# Designing a nanobody against the small subunit of molybdopterin converting factor

The target is the small subunit of molybdopterin converting factor from Actinomycetes.

Target sequence: MAEPGPVSGPRVVVVTLRYYAAARAAAGVDSEKVELPAPATVADALAVGVHRHGDVLERVLRRCSYLLGEVAVHTAATAVTDGDAIDVLPPFAGG

Starting nanobody, numbered sequentially along its chain: DVQLQASGGGSVQAGGSLRLSCVASQNVEDLLSVGWYRQVPGSQRERVALILGPLIKYAGSVEGRFTISRDNAKNSIYLQMNNLKPEDSAVYYCRADQGGSYWGQGTQVTVSS

Here is the predicted structure of the unmutated complex.
Amino acid sequence: MAEPGPVSGPRVVVVTLRYYAAARAAAGVDSEKVELPAPATVADALAVGVHRHGDVLERVLRRCSYLLGEVAVHTAATAVTDGDAIDVLPPFAGG
Amino acid sequence: DVQLQASGGGSVQAGGSLRLSCVASQNVEDLLSVGWYRQVPGSQRERVALILGPLIKYAGSVEGRFTISRDNAKNSIYLQMNNLKPEDSAVYYCRADQGGSYWGQGTQVTVSS
């Protein structure tokens, strides 16, 4: 099967945001997919979440930690690739 | 921890301009979000402007007059405030988020009519 050149225009990556505890309550959904133009970062994905769900989610995100796959995210500039999942983990959420 | 140092406040006549600056102790490009808030005595802090990735948001009362920006080379966040009004008088705080929220010391802005 020949691989034709990429379709004209920017690449798109699809990542999944998974919301837990207070973040789930703020987003109103357990998870969602976001499309991002490549190259993309964790911050880019979270910005889509804030755009969709508003200031309540933005406030919760300030106190969250994040996993990309099973790896802790130490900087918001961490790159994401197509098919990645980001876990949005509020601190001390009900033990 | 992120240390933030805000500056640029002062007194100005209505219609004037000021530029606030906030220097961060870490690379600003590594932060989840950065923003400016303001507070008048007796009120809660109000978000004025936010950068989160490609998302930029402004309070409705300042949209079109204020511009938030960042300069990654200088580890700095700015708030350009144009066409200032007396109701913009407040203490302005910069804020950053990276696994927690960090606040700068306030800088007073006073706009006289």

All structures and changes in binding here are computationally predicted, not measured.

1. D97E, in the binder's CDR3, ranks worse than the starting design. The aspartate rests against target R62, close to the like charge of target E58. Glutamate keeps the charge but adds a methylene, which may be hard to accommodate here. The candidate cannot be placed reliably on the target, so its contacts are unknown.

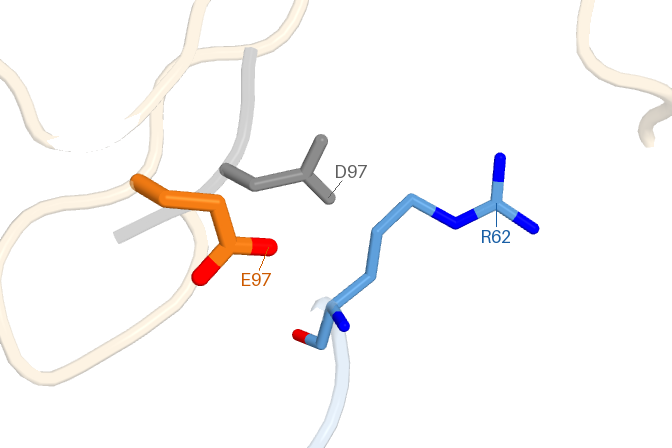
D97E beside target R62, with the old side chain in gray, the new one in orange and the target in blue. Here and below, any dashes link polar atoms that lie close in one sampled model; the discussion ignores those that don't recur across predictions.

2. L52A, in CDR2, is expected to give a weaker binder. The leucine lies against L46 and A47 on a target helix. No dependable complex emerges with alanine, but a lone methyl group would probably leave much of that nonpolar surface uncovered.

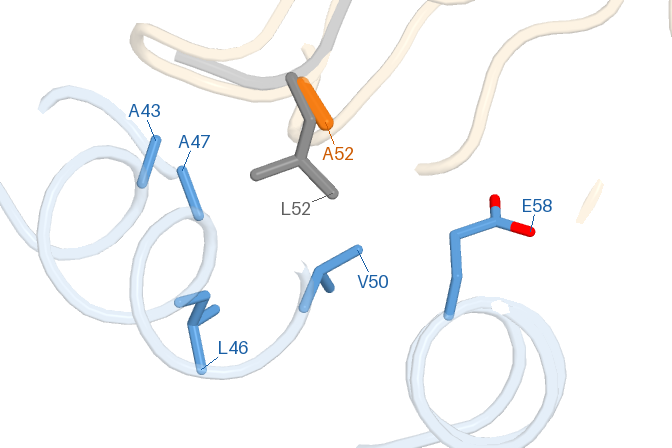
L52A laid onto the earlier pose, with target A43, L46, A47, V50 and E58.

3. With L32S, in CDR1, predicted affinity decreases. The leucine sits in a hydrophobic cluster of target L46, L61, Y66 and A76. Serine is short and polar, and presumably cannot fill this space, although the candidate's binding geometry is uncertain.

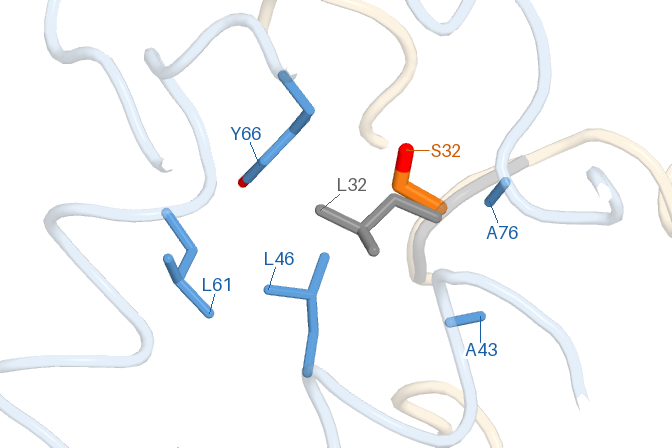
L32S laid onto the earlier pose, with target A43, L46, L61, Y66 and A76.

4. L55I, in CDR2, is disfavored by the calculation. Leucine contacts target V50, whereas the isoleucine candidate has no trustworthy placement. The two residues are isomers of similar hydrophobicity, which suggests that the position of the branch matters.

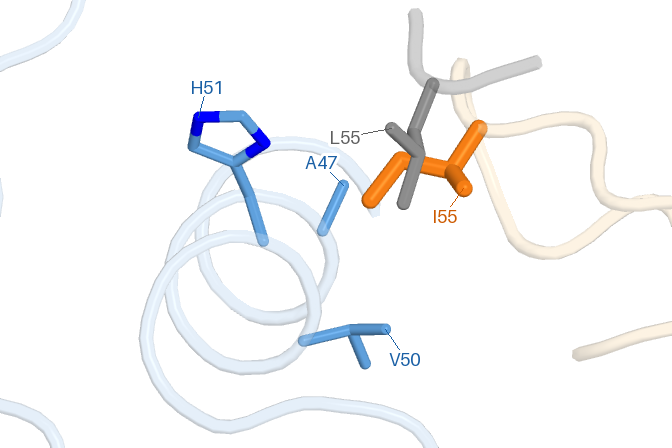
L55I near target A47, V50 and H51.

5. With L52F, in CDR2, predicted affinity increases, and this candidate becomes the working design. Phenylalanine keeps the leucine's contacts with target L46 and A47 and also reaches V50, E58 and L61. Taken with the alanine result, this suggests that the helical surface rewards broader nonpolar coverage. Even a glutamate can contribute to such a surface through its methylene groups.

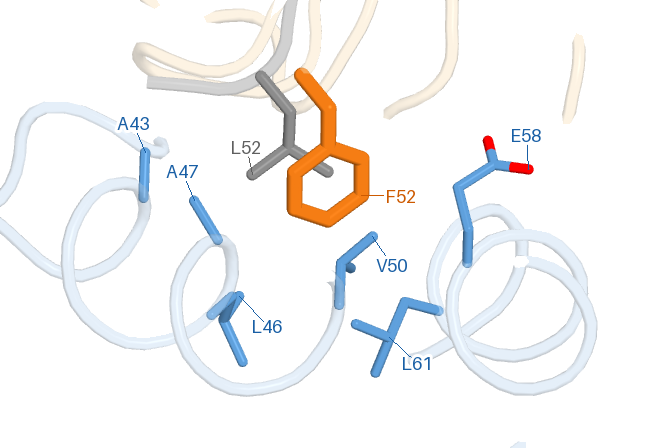
L52F among target A43, L46, A47, V50, E58 and L61.

6. D30L, in CDR1, ranks about the same as the working design and is not kept. The aspartate leans on target T75 and shares a main-chain hydrogen bond with target A76. Leucine instead shows a backbone hydrogen bond to T75. Such bonds need no carboxylate, which may explain the tolerance in this setting.

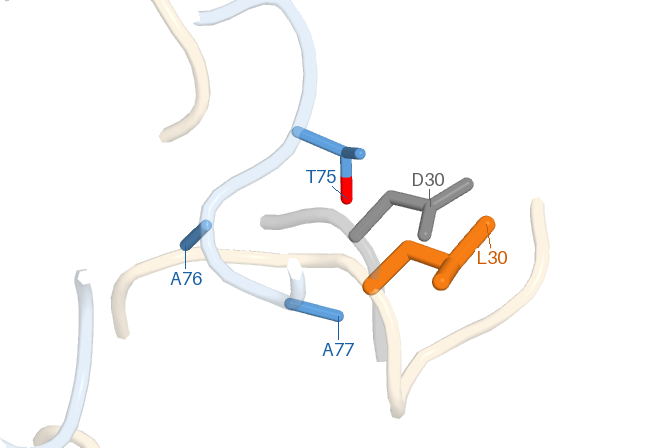
D30L beside target T75, A76 and A77.

7. F52Y is predicted to be very harmful. The phenylalanine ring is surrounded by target L46, A47, V50, E58 and L61, while the tyrosine candidate finds no convincing fit. The added hydroxyl may crowd this site, or be stripped of water without gaining a suitable hydrogen-bond partner.

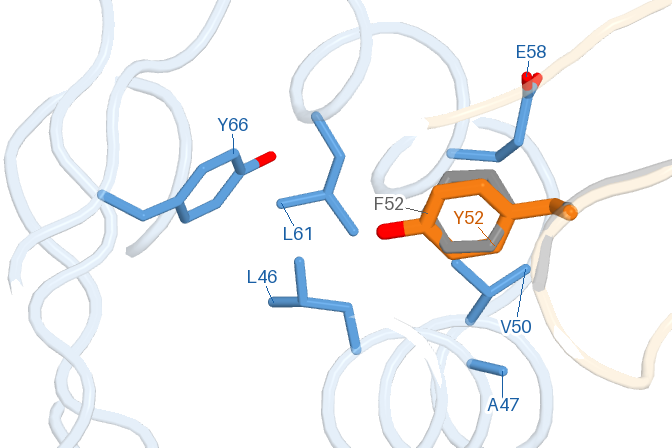
F52Y laid onto the earlier pose, with target L46, A47, V50, E58, L61 and Y66.

8. D97Q ranks far worse. Aspartate lies against target R62, and with glutamine the arrangement of the complex is unresolved. Like glutamate, glutamine is longer by a methylene, and it also gives up the negative charge. Both results fit a preference for a short acid beside the arginine.

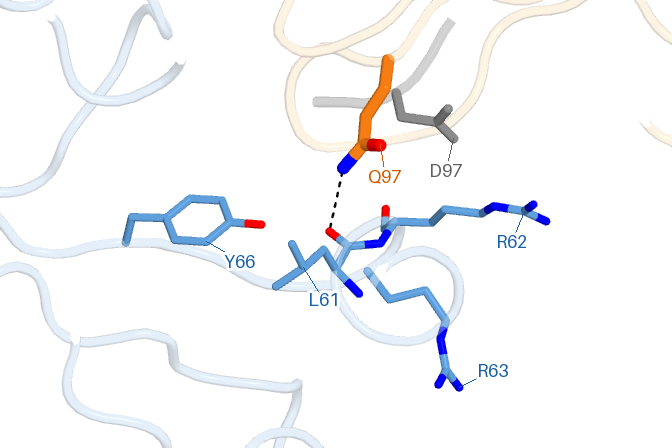
D97Q near target L61, R62, R63 and Y66.

9. L31P, in CDR1, is disfavored by the calculation. Leucine only grazes target A76, and proline makes no lasting contact. The losses appear elsewhere: binder D30 no longer rests on target T75, binder L32 leaves target L61, and binder G100 loses its main-chain hydrogen bond with target R62. Proline's restricted backbone probably shifts the loop and the seating of the binder.

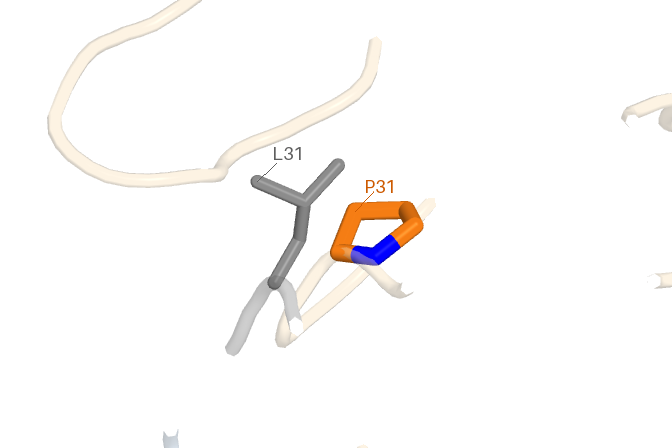
L31P, with no target residue near enough to be drawn.

10. The K57F candidate, altered in CDR2, is expected to be a much weaker binder. Lysine forms a salt bridge with target D55, which a neutral aromatic ring cannot reproduce. The new complex is too uncertain to inspect, but losing that charge pair is a plausible cause.

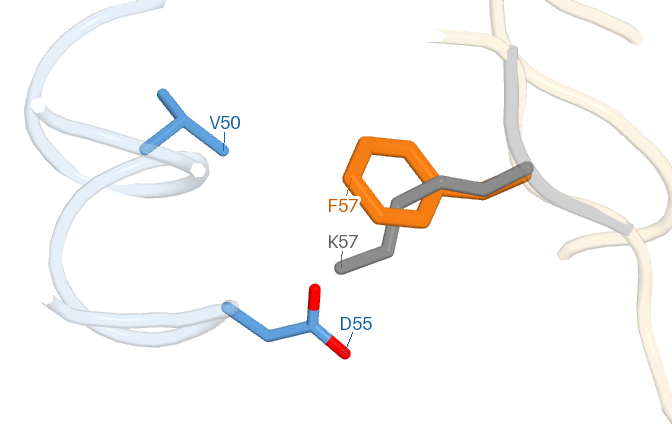
K57F laid onto the earlier pose, with target V50 and D55.

11. Q98L, in CDR3, is predicted to be helpful and joins L52F in the working design. Glutamine brushes target R62, H74 and T75, and leucine meets R62, H74 and A76 just as lightly. These contacts do not explain the gain, though a nonpolar side chain may cost less to shield from water at the rim of the interface.

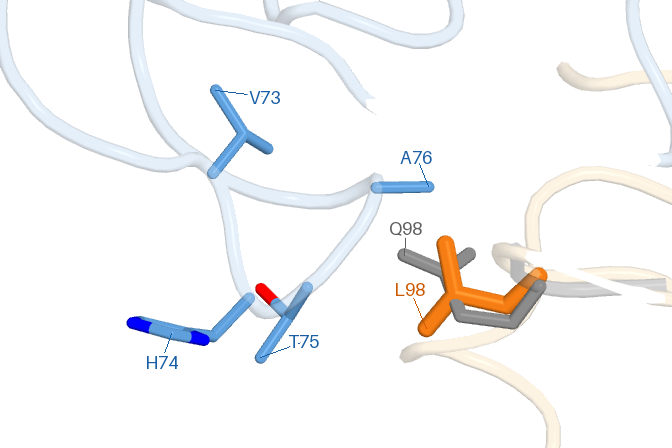
Q98L beside target V73, H74, T75 and A76.

12. With S101T, in CDR3, predicted affinity decreases sharply. Serine and threonine both make only glancing contact with target R62, so the interface offers no explanation. Threonine's branch next to the backbone might change the conformation the loop prefers.

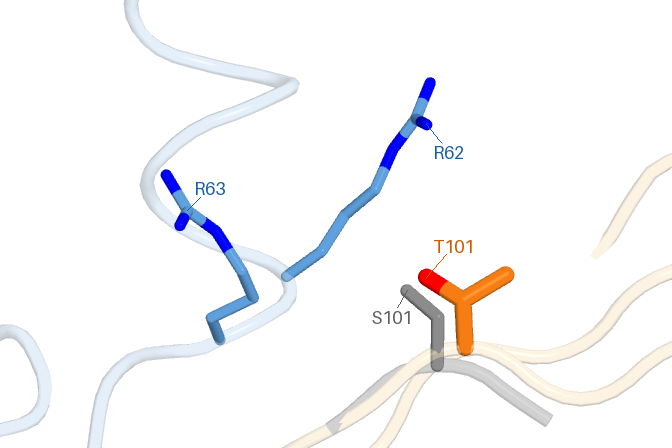
S101T near target R62 and R63.

13. L32Y is strongly disfavored by the calculation. Leucine nestles among target A43, L46, L61, Y66 and A76. Tyrosine holds no consistent contact, and the binder sits differently on the target. The phenol ring is probably too bulky or too polar for this pocket. Together with the serine result, this points to a need for a medium-sized hydrophobic side chain.

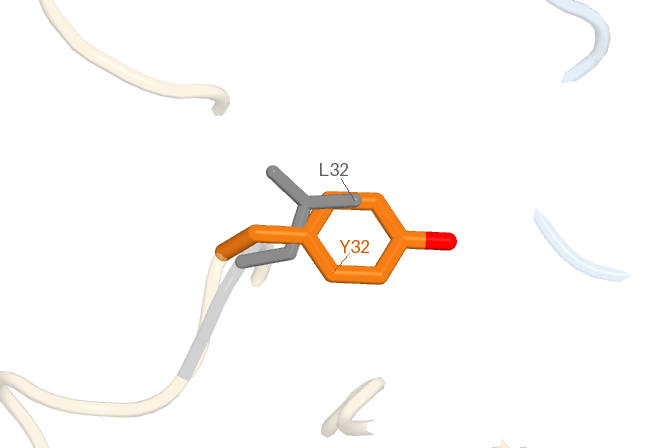
L32Y with the old binder laid onto the new pose and no target residue near enough to be drawn.

14. G99P, in CDR3, ranks far worse. Glycine skims target R62, R63 and C64, whereas proline presses against Y66 and T75. Elsewhere, binder D30 trades its packing against T75 for a backbone hydrogen bond, binder L32 loses target L61, and the salt bridge from binder R95 to target E58 breaks. The new local contacts seem to come at the expense of the wider fit.

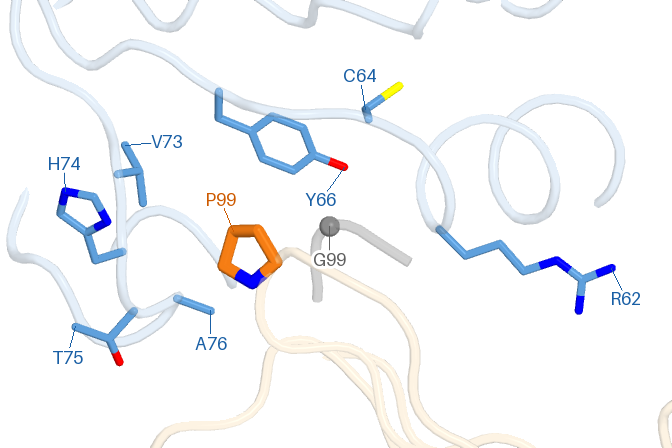
G99P among target R62, C64, Y66, H74 and T75.

15. D30L, now made in a working design that carries Q98L, is predicted to be harmful. Leucine preserves both the contact with target T75 and the main-chain bond with target A76. However, binder L32 parts from target L61, and binder P54 from target D44. The same replacement is neutral in candidate 6, so its effect appears to depend on the rest of the binder.

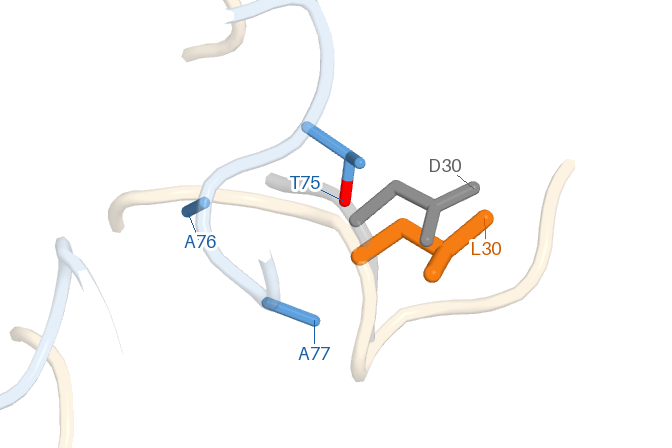
D30L with target T75, A76 and A77.

16. G53R, in CDR2, is expected to give a far weaker binder. Glycine lies just within reach of target A43, and no credible placement is found with arginine. There may be no room for a long side chain so near the helix, or the loop may need backbone angles that suit glycine.

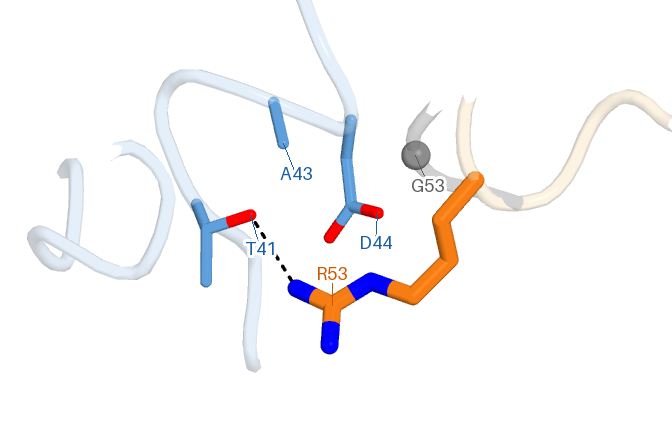
G53R near target T41, A43 and D44.

17. R95P, at the base of CDR3, greatly decreases predicted affinity. Arginine forms a salt bridge with target E58 and lies against target R62 despite their like charges. The proline candidate's contacts cannot be assigned. Proline has neither the charge nor the reach for that bridge, and may also distort the strand leading into the loop.

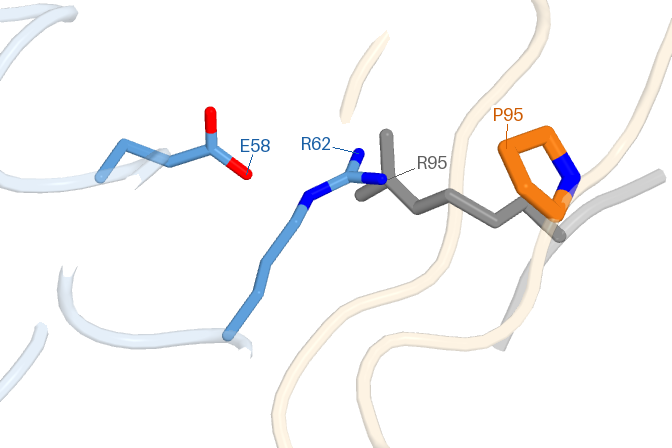
R95P beside target E58 and R62.

18. L55I, this time alongside L52F and Q98L, is strongly disfavored by the calculation. Isoleucine retains the contact with target V50 and adds A47. Yet binder P54 loses target D44, and binder R95 loses both its salt bridge to target E58 and its contact with R62. Branching nearer the backbone may nudge the binder out of register, which would also fit candidate 4.

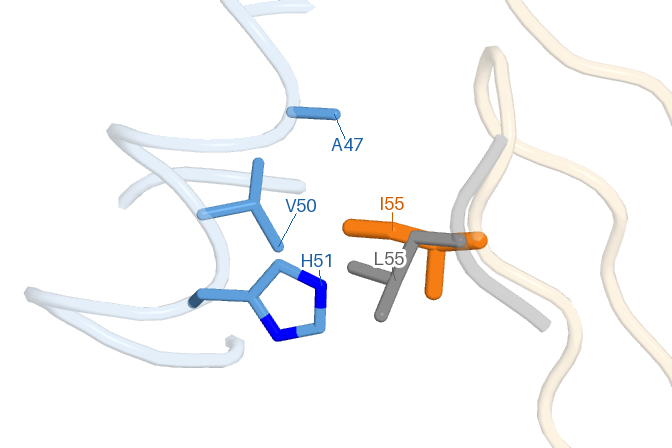
L55I with target A47, V50 and H51.

19. P54S, in CDR2, ranks better and is carried forward. Proline rests against target D44 and A47, while serine exchanges this packing for a backbone hydrogen bond to D44. Removing the proline ring frees an amide NH and relaxes the turn, which may allow the bond to form. The benefit apparently outweighs a lost contact between binder L32 and target L46.

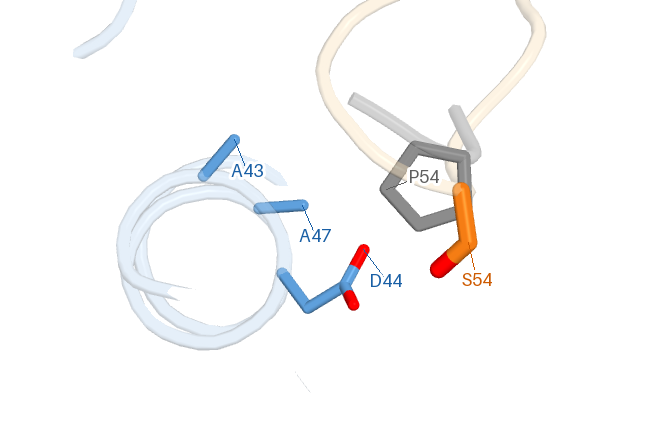
P54S beside target A43, D44 and A47.

The best design overall is L52F+P54S+Q98L, which ranks far better than the start and has a confidently predicted interface.

Final sequence: DVQLQASGGGSVQAGGSLRLSCVASQNVEDLLSVGWYRQVPGSQRERVALIFGSLIKYAGSVEGRFTISRDNAKNSIYLQMNNLKPEDSAVYYCRADLGGSYWGQGTQVTVSS

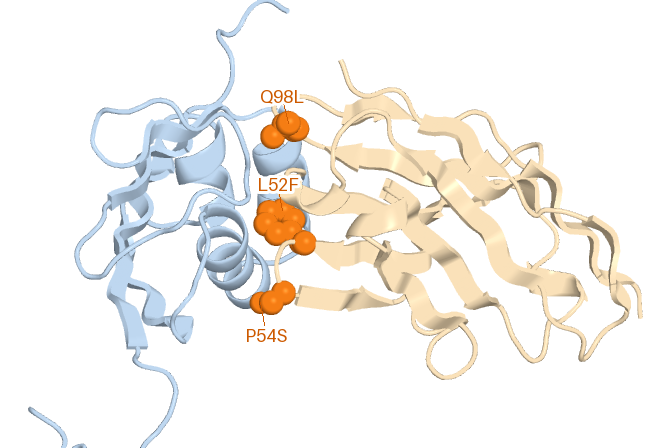
The final complex, with the target in pale blue, the binder in pale orange and the side chains that differ from the start as orange spheres.

Against this target, the predictions favor a closely fitted hydrophobic core. Binder position 52 does best with phenylalanine, spread over target L46, A47, V50, E58 and L61, and poorly with alanine or tyrosine. Position 32 prefers leucine to serine or tyrosine against target A43, L61, Y66 and A76. Position 55 prefers leucine to isoleucine against target V50.

Around this core, the favored design keeps positive side chains facing the target's acids: binder K57 pairs with D55, binder R95 with E58, and framework R47 with both. Target R62 is met by the binder's short D97 and by hydrogen bonds from its Y37 and the backbone of G100. At the binder's edges, serine is favored at 54 and leucine at 98, while D30 and S101 are best retained.

The calculations discourage proline at binder positions 31, 95 and 99, arginine in place of G53, and longer side chains at 97. They also warn that extra local contact is a poor trade when it comes with the loss of the salt bridge to target E58.